Mutating a nanobody against a Herbaspirillum tetratricopeptide repeat protein

The target is a tetratricopeptide repeat protein from Herbaspirillum, possibly a single domain of it. The nanobody starts out against a helix and its adjoining loop near the target's C-terminus, also reaching the N-terminal segment. All structures and outcomes here are model predictions, untested by experiment.

Target sequence: MTPIHFGIRQFISSTFKTVTRVYRSRLQPKAQGINEPADIIEGKSVIDLSVTPLHGVENGEGMMENRTAEQWHNFALYLINQNDFENACQAFSCAISLAPSSHIYQNNYGQALDEIKKYEQALAAFDRSISLCPNYFHPWNNKAMTLVRMGRLSEAIRVYQKMADWDW

Starting nanobody: EVQLLESGGGLVQPGGSLRLSCAASGRTSSILTMAWFRQAPGKERELVSEINKEGGTHYADSVKGRFTISRDNSKNTLYLQMNSLKPEDTAVYYCNAVADEDDEWVEYWGQGTLVTVSS

Structure prediction before any mutation:
Amino acid sequence: MTPIHFGIRQFISSTFKTVTRVYRSRLQPKAQGINEPADIIEGKSVIDLSVTPLHGVENGEGMMENRTAEQWHNFALYLINQNDFENACQAFSCAISLAPSSHIYQNNYGQALDEIKKYEQALAAFDRSISLCPNYFHPWNNKAMTLVRMGRLSEAIRVYQKMADWDW
Amino acid sequence: EVQLLESGGGLVQPGGSLRLSCAASGRTSSILTMAWFRQAPGKERELVSEINKEGGTHYADSVKGRFTISRDNSKNTLYLQMNSLKPEDTAVYYCNAVADEDDEWVEYWGQGTLVTVSS
Repeated sequence: MTPIHFGIRQFISSTFKTVTRVYRSRLQPKAQGINEPADIIEGKSVIDLSVTPLHGVENGEGMMENRTAEQWHNFALYLINQNDFENACQAFSCAISLAPSSHIYQNNYGQALDEIKKYEQALAAFDRSISLCPNYFHPWNNKAMTLVRMGRLSEAIRVYQKMADWDW
Repeated sequence: EVQLLESGGGLVQPGGSLRLSCAASGRTSSILTMAWFRQAPGKERELVSEINKEGGTHYADSVKGRFTISRDNSKNTLYLQMNSLKPEDTAVYYCNAVADEDDEWVEYWGQGTLVTVSS
């Protein structure tokens, strides 16, 4: 029996492109309102930056204590746009405390944590996002990319294999 | 091509210790990372520990503090020192390697060695 050799870098790239292509086809390819396909494929910003920043004008009441989870999340996205990832993490934490079951908030929090190199916390946030919504693609890809940055290649491969086997 | 051969499995009492070895042969200079996985009956294969080329290590939470991964580059051998063994550590343990061969990452597996922790 001949051993099967597989190029993991090419496997990961091929699997990633396949998974991304299937995901897009299920969402409406031309009406998704997300960044360029390369951003999705490369695991770059999966955060929707088209949301209007609420900084300084968001509630008419002028009180941060009265912000909704969505208002905190929009403020965090504004901070991401300003490359203020440290404060974005704090704003995401506030959004999560008000809406702890949002898989979107958990994924975006994980992305912000990864940007400030808090990789273990980022992985935990991605796992919470996956647990809340296994059919939500972004935290799977982001988890795998964070593992690669940490040098945990065998574990990253397992994530991509699960993504390849998942019925999107 | 890389070949991996595990050894050192066996029957051990709870609280005991065991050392697993994985001898690597072939194109071992291209290895980027090595790991131990385990699979208990009826469960999915799970990562136990991973060591990269620079010597950085990672451990699953369930084994942290009890297991130590190490590598002897002169012998191309990966080790897993398992202390304070528990019945839930019973599994087939697999050696894993990821190599960079001609700008491709190639994954290799050993055949596994059985560890049984039982009174």

Numbering is sequential along each chain. Every step mutates the current lead, initially the starting nanobody, and residues are the binder's unless marked as the target's.

1. Q: Does alanine in place of Val106, in CDR3, make a weaker binder? A: No, it is predicted to be stronger, and becomes the current lead. Valine only grazes target Ile8, and alanine makes no lasting contact. The binder repositions, bringing Glu104 against target Lys17 and Trp105 against target Val19, so the benefit is probably indirect.

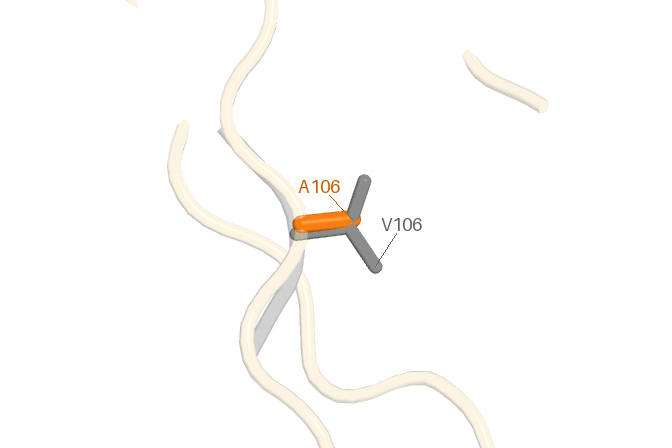
Alanine in place of Val106, old side chain gray and new orange, with no target residue (blue in close-ups) near enough to draw. Each close-up shows one of several predicted models, with close polar atoms joined by dashes; the text follows the consensus of the predictions, so the two can differ.

2. Q: Is aspartate in place of Glu50, in CDR2, a gain-of-affinity mutation? A: Yes, predicted affinity improves, and it is carried forward. Aspartate stays against target Arg152 but gives up hydrogen bonds to target Leu153 and Ser154. Thr33 and Asn52 gain bonds to the backbone of target Gly151 and Met150, respectively, suggesting that the shorter acid lets its neighbors settle closer.

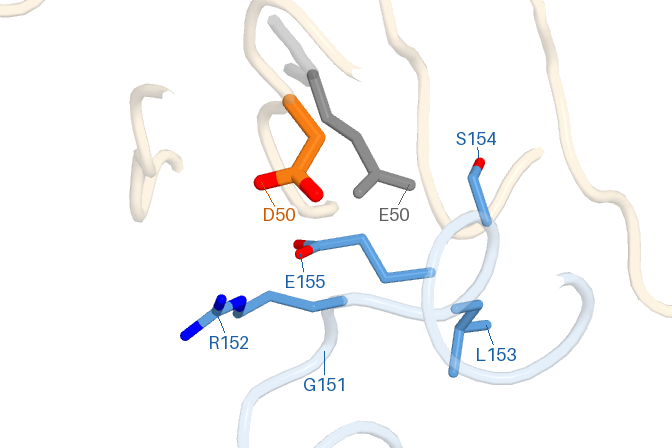
Aspartate in place of Glu50, with target residues Gly151 to Glu155.

3. Q: With leucine in place of Trp105, in CDR3, does the binder attach better? A: No, about as before in the model, so the lead stays. Tryptophan lies against target Phe16, Val148, Leu153, Ala156 and Ile157, while leucine meets target Val19. The large ring seems dispensable.

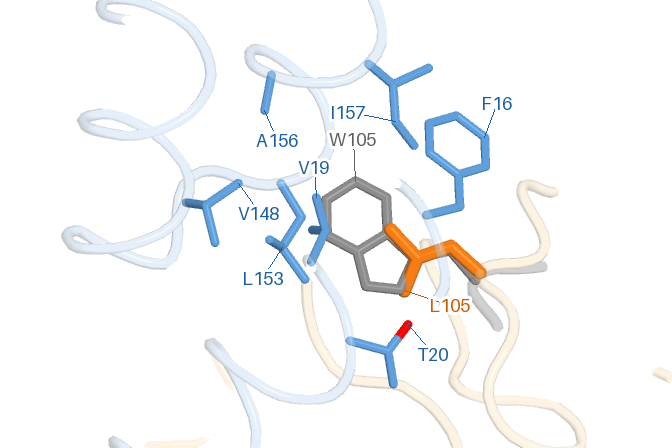
Leucine in place of Trp105, with target Phe16, Val19, Leu153 and Ile157.

4. Q: Does leucine in place of Glu107, in CDR3, weaken binding? A: Yes, greatly, by prediction, and it is dropped. Glutamate rests on target Ile157 and forms a salt bridge with target Arg158. The variant cannot be placed reliably, plausibly because leucine offers no charge to pair with the arginine.

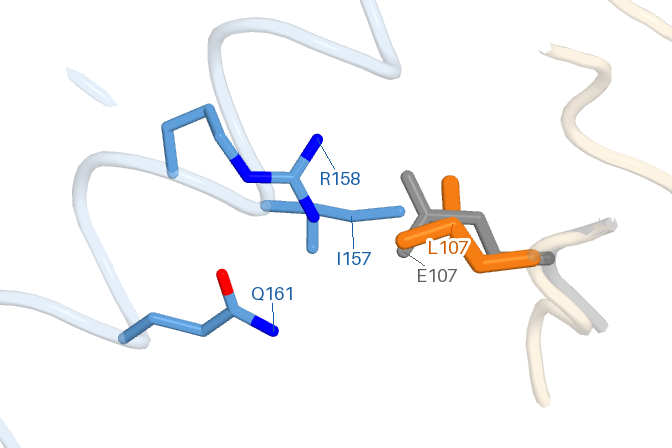
Leucine in place of Glu107, overlaid on the earlier pose, with target Ile157, Arg158 and Gln161.

5. Q: Does proline in place of Asn96, at the base of CDR3, raise affinity? A: No, predicted affinity falls sharply, and it is discarded. Asparagine hydrogen-bonds to target Ser154, whereas the variant finds no dependable binding position. Proline lacks a backbone NH and may distort the strand supporting CDR3.

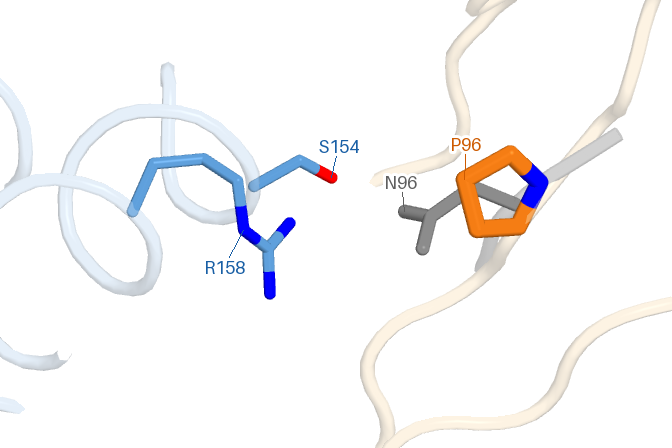
Proline in place of Asn96, overlaid on the earlier pose, with target Ser154 and Arg158.

6. Q: Is attachment better with aspartate in place of Glu54, in CDR2? A: No, it is predicted to be far poorer, so the lead stands. Neither acid touches the target consistently. Glu107 gains a hydrogen bond to target Gln161, but Thr33 and Asn52 lose theirs to the target backbone. Why this small change spreads so far is unclear.

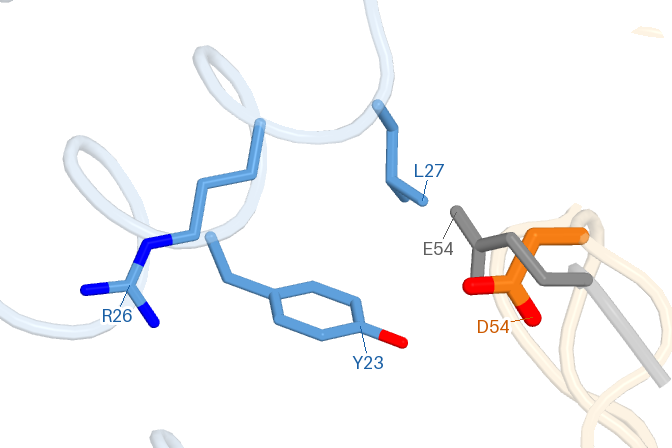
Aspartate in place of Glu54, with target Tyr23, Arg26 and Leu27.

7. Q: Do tyrosine in place of His58 (CDR2), aspartate in place of Glu104 and glutamine in place of Glu107 make a weaker binder? A: Yes, far weaker in the model, and none is kept. No trustworthy pose emerges. His58 hydrogen-bonds to target Arg152 in the lead, and glutamine cannot reproduce Glu107's salt bridge, but no single mutation can be blamed.

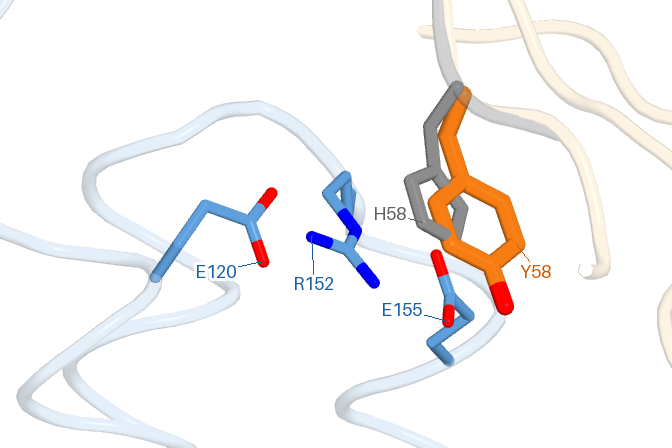
Tyrosine in place of His58, overlaid on the earlier pose, with target Glu120, Arg152 and Glu155.

8. Q: Is leucine in place of Glu104, in CDR3, an affinity gain? A: No, predicted affinity is about unchanged, and the lead stays. Glutamate has no regular partner at this stage. As the binder shifts, leucine meets target Tyr23 and Trp105 meets target Val22, with no evident net benefit.

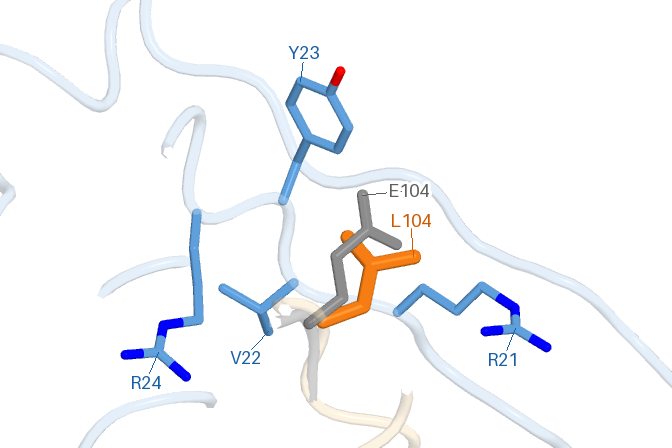
Leucine in place of Glu104, with the old binder overlaid on the new pose and target residues Arg21 to Arg24.

9. Q: Does the binder attach better with tyrosine in place of Asn96? A: No, much less well by prediction, and it is dropped. The lead's hydrogen bond to target Ser154 gives way to an uncertain pose. A bulky ring may not fit beside this helix.

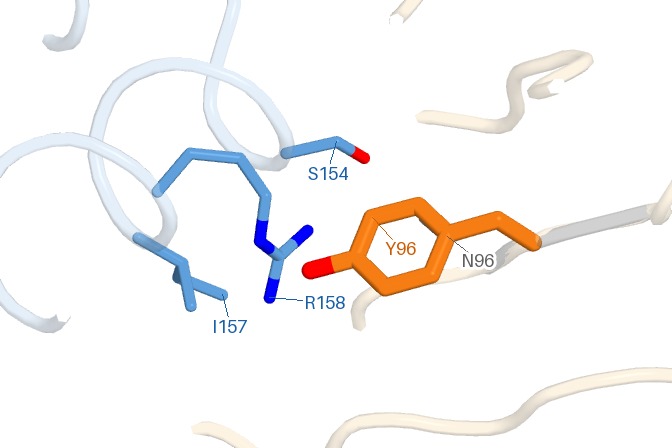
Tyrosine in place of Asn96, overlaid on the earlier pose, with target Ser154, Ile157 and Arg158.

10. Q: Do valine in place of Leu32 and serine in place of Thr33, both in CDR1, plus leucine in place of Trp105, weaken binding? A: No, predicted binding strengthens, and all three enter the current lead. Both CDR1 positions stay on target Leu153, and Val32 adds target Tyr23. Leu105 moves to target Val19, Thr20 and Tyr23, its backbone bonding to that threonine. Asp100, Glu101 and Glu104 also engage this helix, while hydrogen bonds from positions 33 and 96 disappear. Leucine alone was neutral in step 3, so the gain appears to need one or both CDR1 mutations.

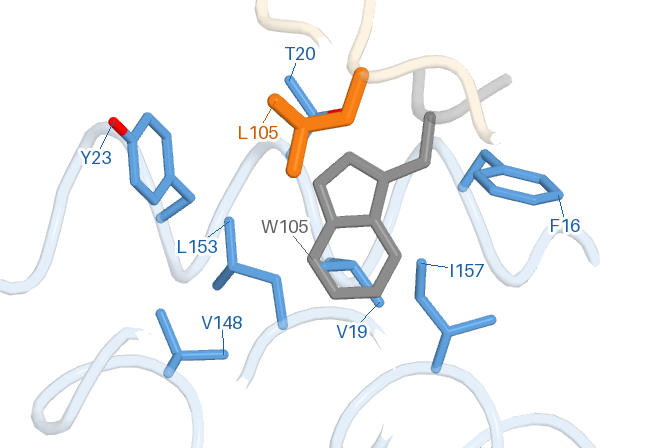
Leucine in place of Trp105, with target Phe16, Val19, Thr20, Tyr23 and Leu153.

11. Q: Does asparagine in place of Glu104 improve affinity? A: No, computed affinity is much the same, and it is not adopted. Glutamate now touches target Phe16 and Thr20 and bonds to the backbone of target Lys17. Asparagine simply leans on that lysine, so the charge seems unnecessary.

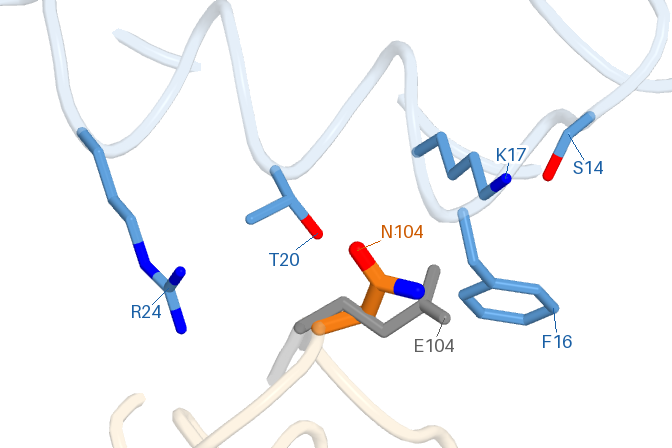
Asparagine in place of Glu104, with target Phe16, Lys17 and Thr20.

12. Q: With arginine in place of Asn96, is attachment better? A: No, it is predicted to be far worse, so the lead stands. Asparagine now only brushes target Ser154 and Arg158. Arginine bonds to the serine, but Phe37 loses both those residues and Val32 loses target Leu153. Fit probably matters more here than the hydrogen bond.

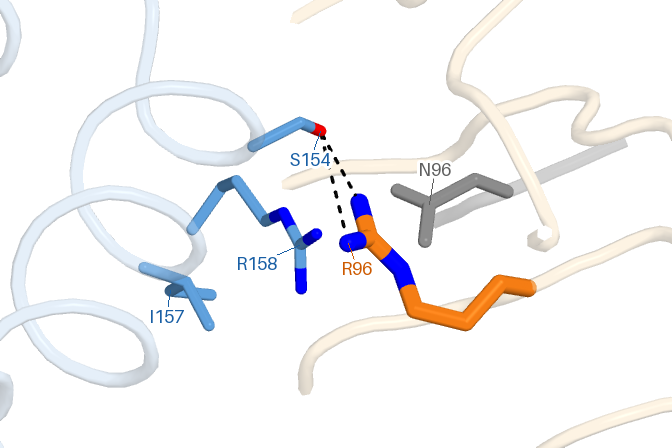
Arginine in place of Asn96, with target Ser154, Ile157 and Arg158.

13. Q: Do methionine in place of Val32, glycine in place of Ser33 and glutamate in place of His58 make a weaker binder? A: Yes, much weaker by prediction, and all are dropped. The original residues contact target Tyr23, Leu153 and Arg152, whereas the variant has no credible placement. The mutations' separate effects are unknown.

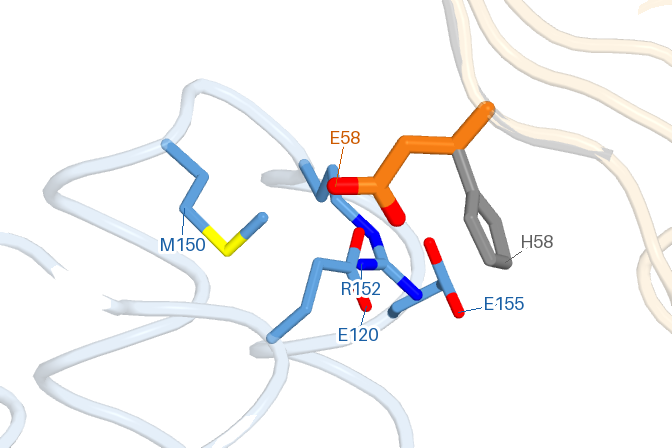
Glutamate in place of His58, overlaid on the earlier pose, with target Glu120, Arg152 and Glu155.

14. Q: Is methionine in place of Leu105 a gain in affinity? A: No, modelled affinity is about equal, and leucine stays. Methionine keeps the contacts with target Thr20 and Tyr23, trading target Val19 for Leu153. Either hydrophobic side chain seems to suit this patch.

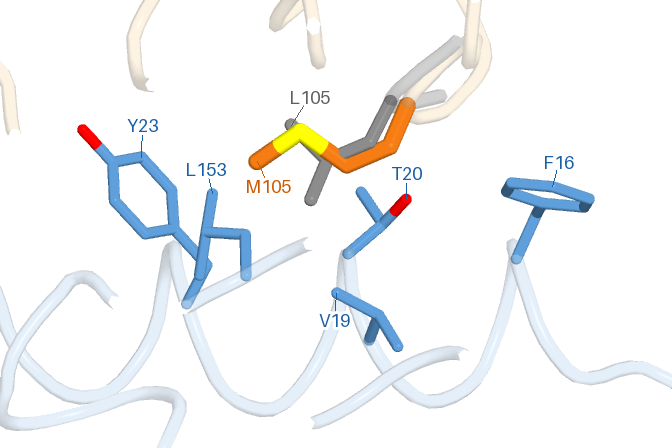
Methionine in place of Leu105, with target Val19, Thr20, Tyr23 and Leu153.

15. Q: Does glutamine in place of Asp100, in CDR3, help the binder attach? A: No, it is predicted to attach less well, and is discarded. Aspartate rests on target Tyr23 and pairs with target Arg24, while neutral glutamine just skims the tyrosine. Glu101 and Glu104 also lose contacts, suggesting that the salt bridge steadies the loop.

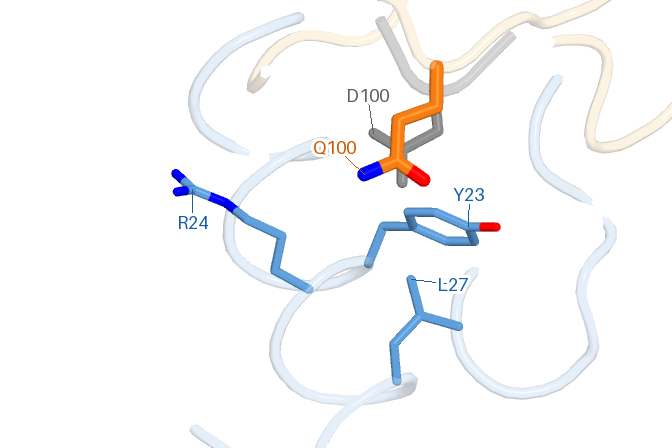
Glutamine in place of Asp100, with target Tyr23, Arg24 and Leu27.

16. Q: Does asparagine in place of Leu105 weaken binding? A: Yes, severely in the model, so leucine remains. Asparagine holds none of leucine's contacts, the binder moves, and Val32, Asp100 and Glu101 lose contacts too. A polar amide probably suits this patch less than tryptophan, leucine or methionine.

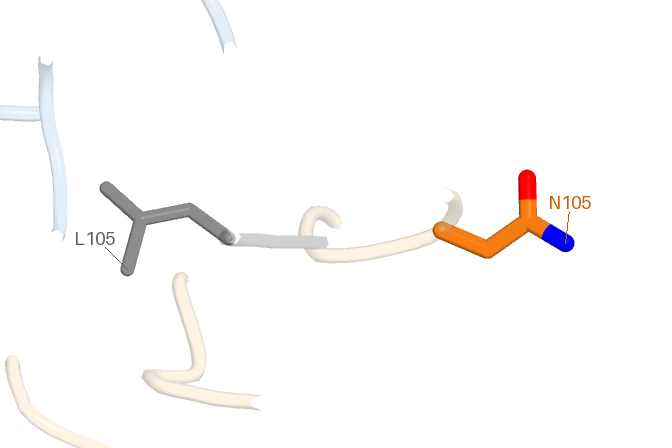
Asparagine in place of Leu105, with the old binder overlaid on the new pose and no target residue near enough to draw.

17. Q: Does glutamate in place of Asp103, in CDR3, raise affinity? A: No, predicted affinity is roughly unchanged, and the lead stays. A backbone hydrogen bond to target Arg24 gives way to light contact with target Thr20 and Arg24, and Val98 leaves target Ile157. Either acid seems tolerated.

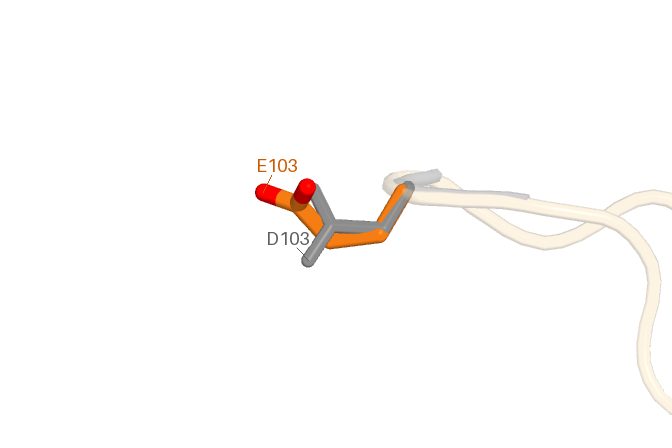
Glutamate in place of Asp103, with no target residue near enough to draw.

18. Q: Does the binder attach better with methionine in place of Asp50? A: No, far less well by prediction, and it is dropped. The model cannot settle on a pose. Although aspartate sits near the like-charged target Glu155, an acid apparently suits neighboring target Arg152 better than a hydrophobic chain does.

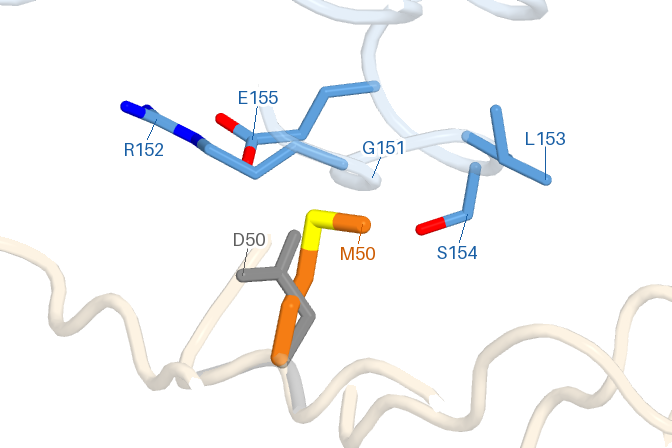
Methionine in place of Asp50, overlaid on the earlier pose, with target residues Gly151 to Glu155.

The best design is the lead from step 10, carrying Val32, Ser33, Asp50, Leu105 and Ala106. It is predicted to bind far better than the start, with a confidently modelled interface.

Final nanobody: EVQLLESGGGLVQPGGSLRLSCAASGRTSSIVSMAWFRQAPGKERELVSDINKEGGTHYADSVKGRFTISRDNSKNTLYLQMNSLKPEDTAVYYCNAVADEDDELAEYWGQGTLVTVSS

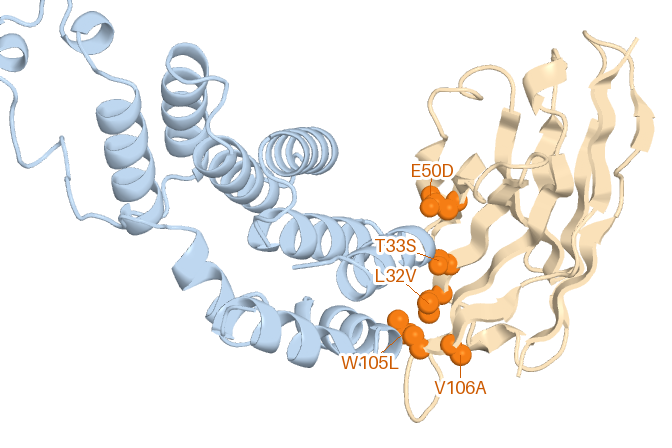
The final complex, target pale blue and binder pale orange, with side chains that differ from the start as orange spheres.

The predictions favor a hydrophobic center flanked by acids that meet the target's arginines. Val32, Val98 and leucine or methionine at 105 cover target Val19, Tyr23, Leu153 and Ile157, while framework Phe37 lies against target Ser154 and Arg158. Around them, Asp50 and His58 meet target Arg152, Asp100 pairs with target Arg24, and Glu107 with target Arg158. Positions 103 and 104 allow some variation, and a small residue is favored at 106. The predictions argue against removing the charge at 50, 100 or 107, placing a polar amide at 105, shortening Glu54, or replacing Asn96 with proline or a bulky side chain.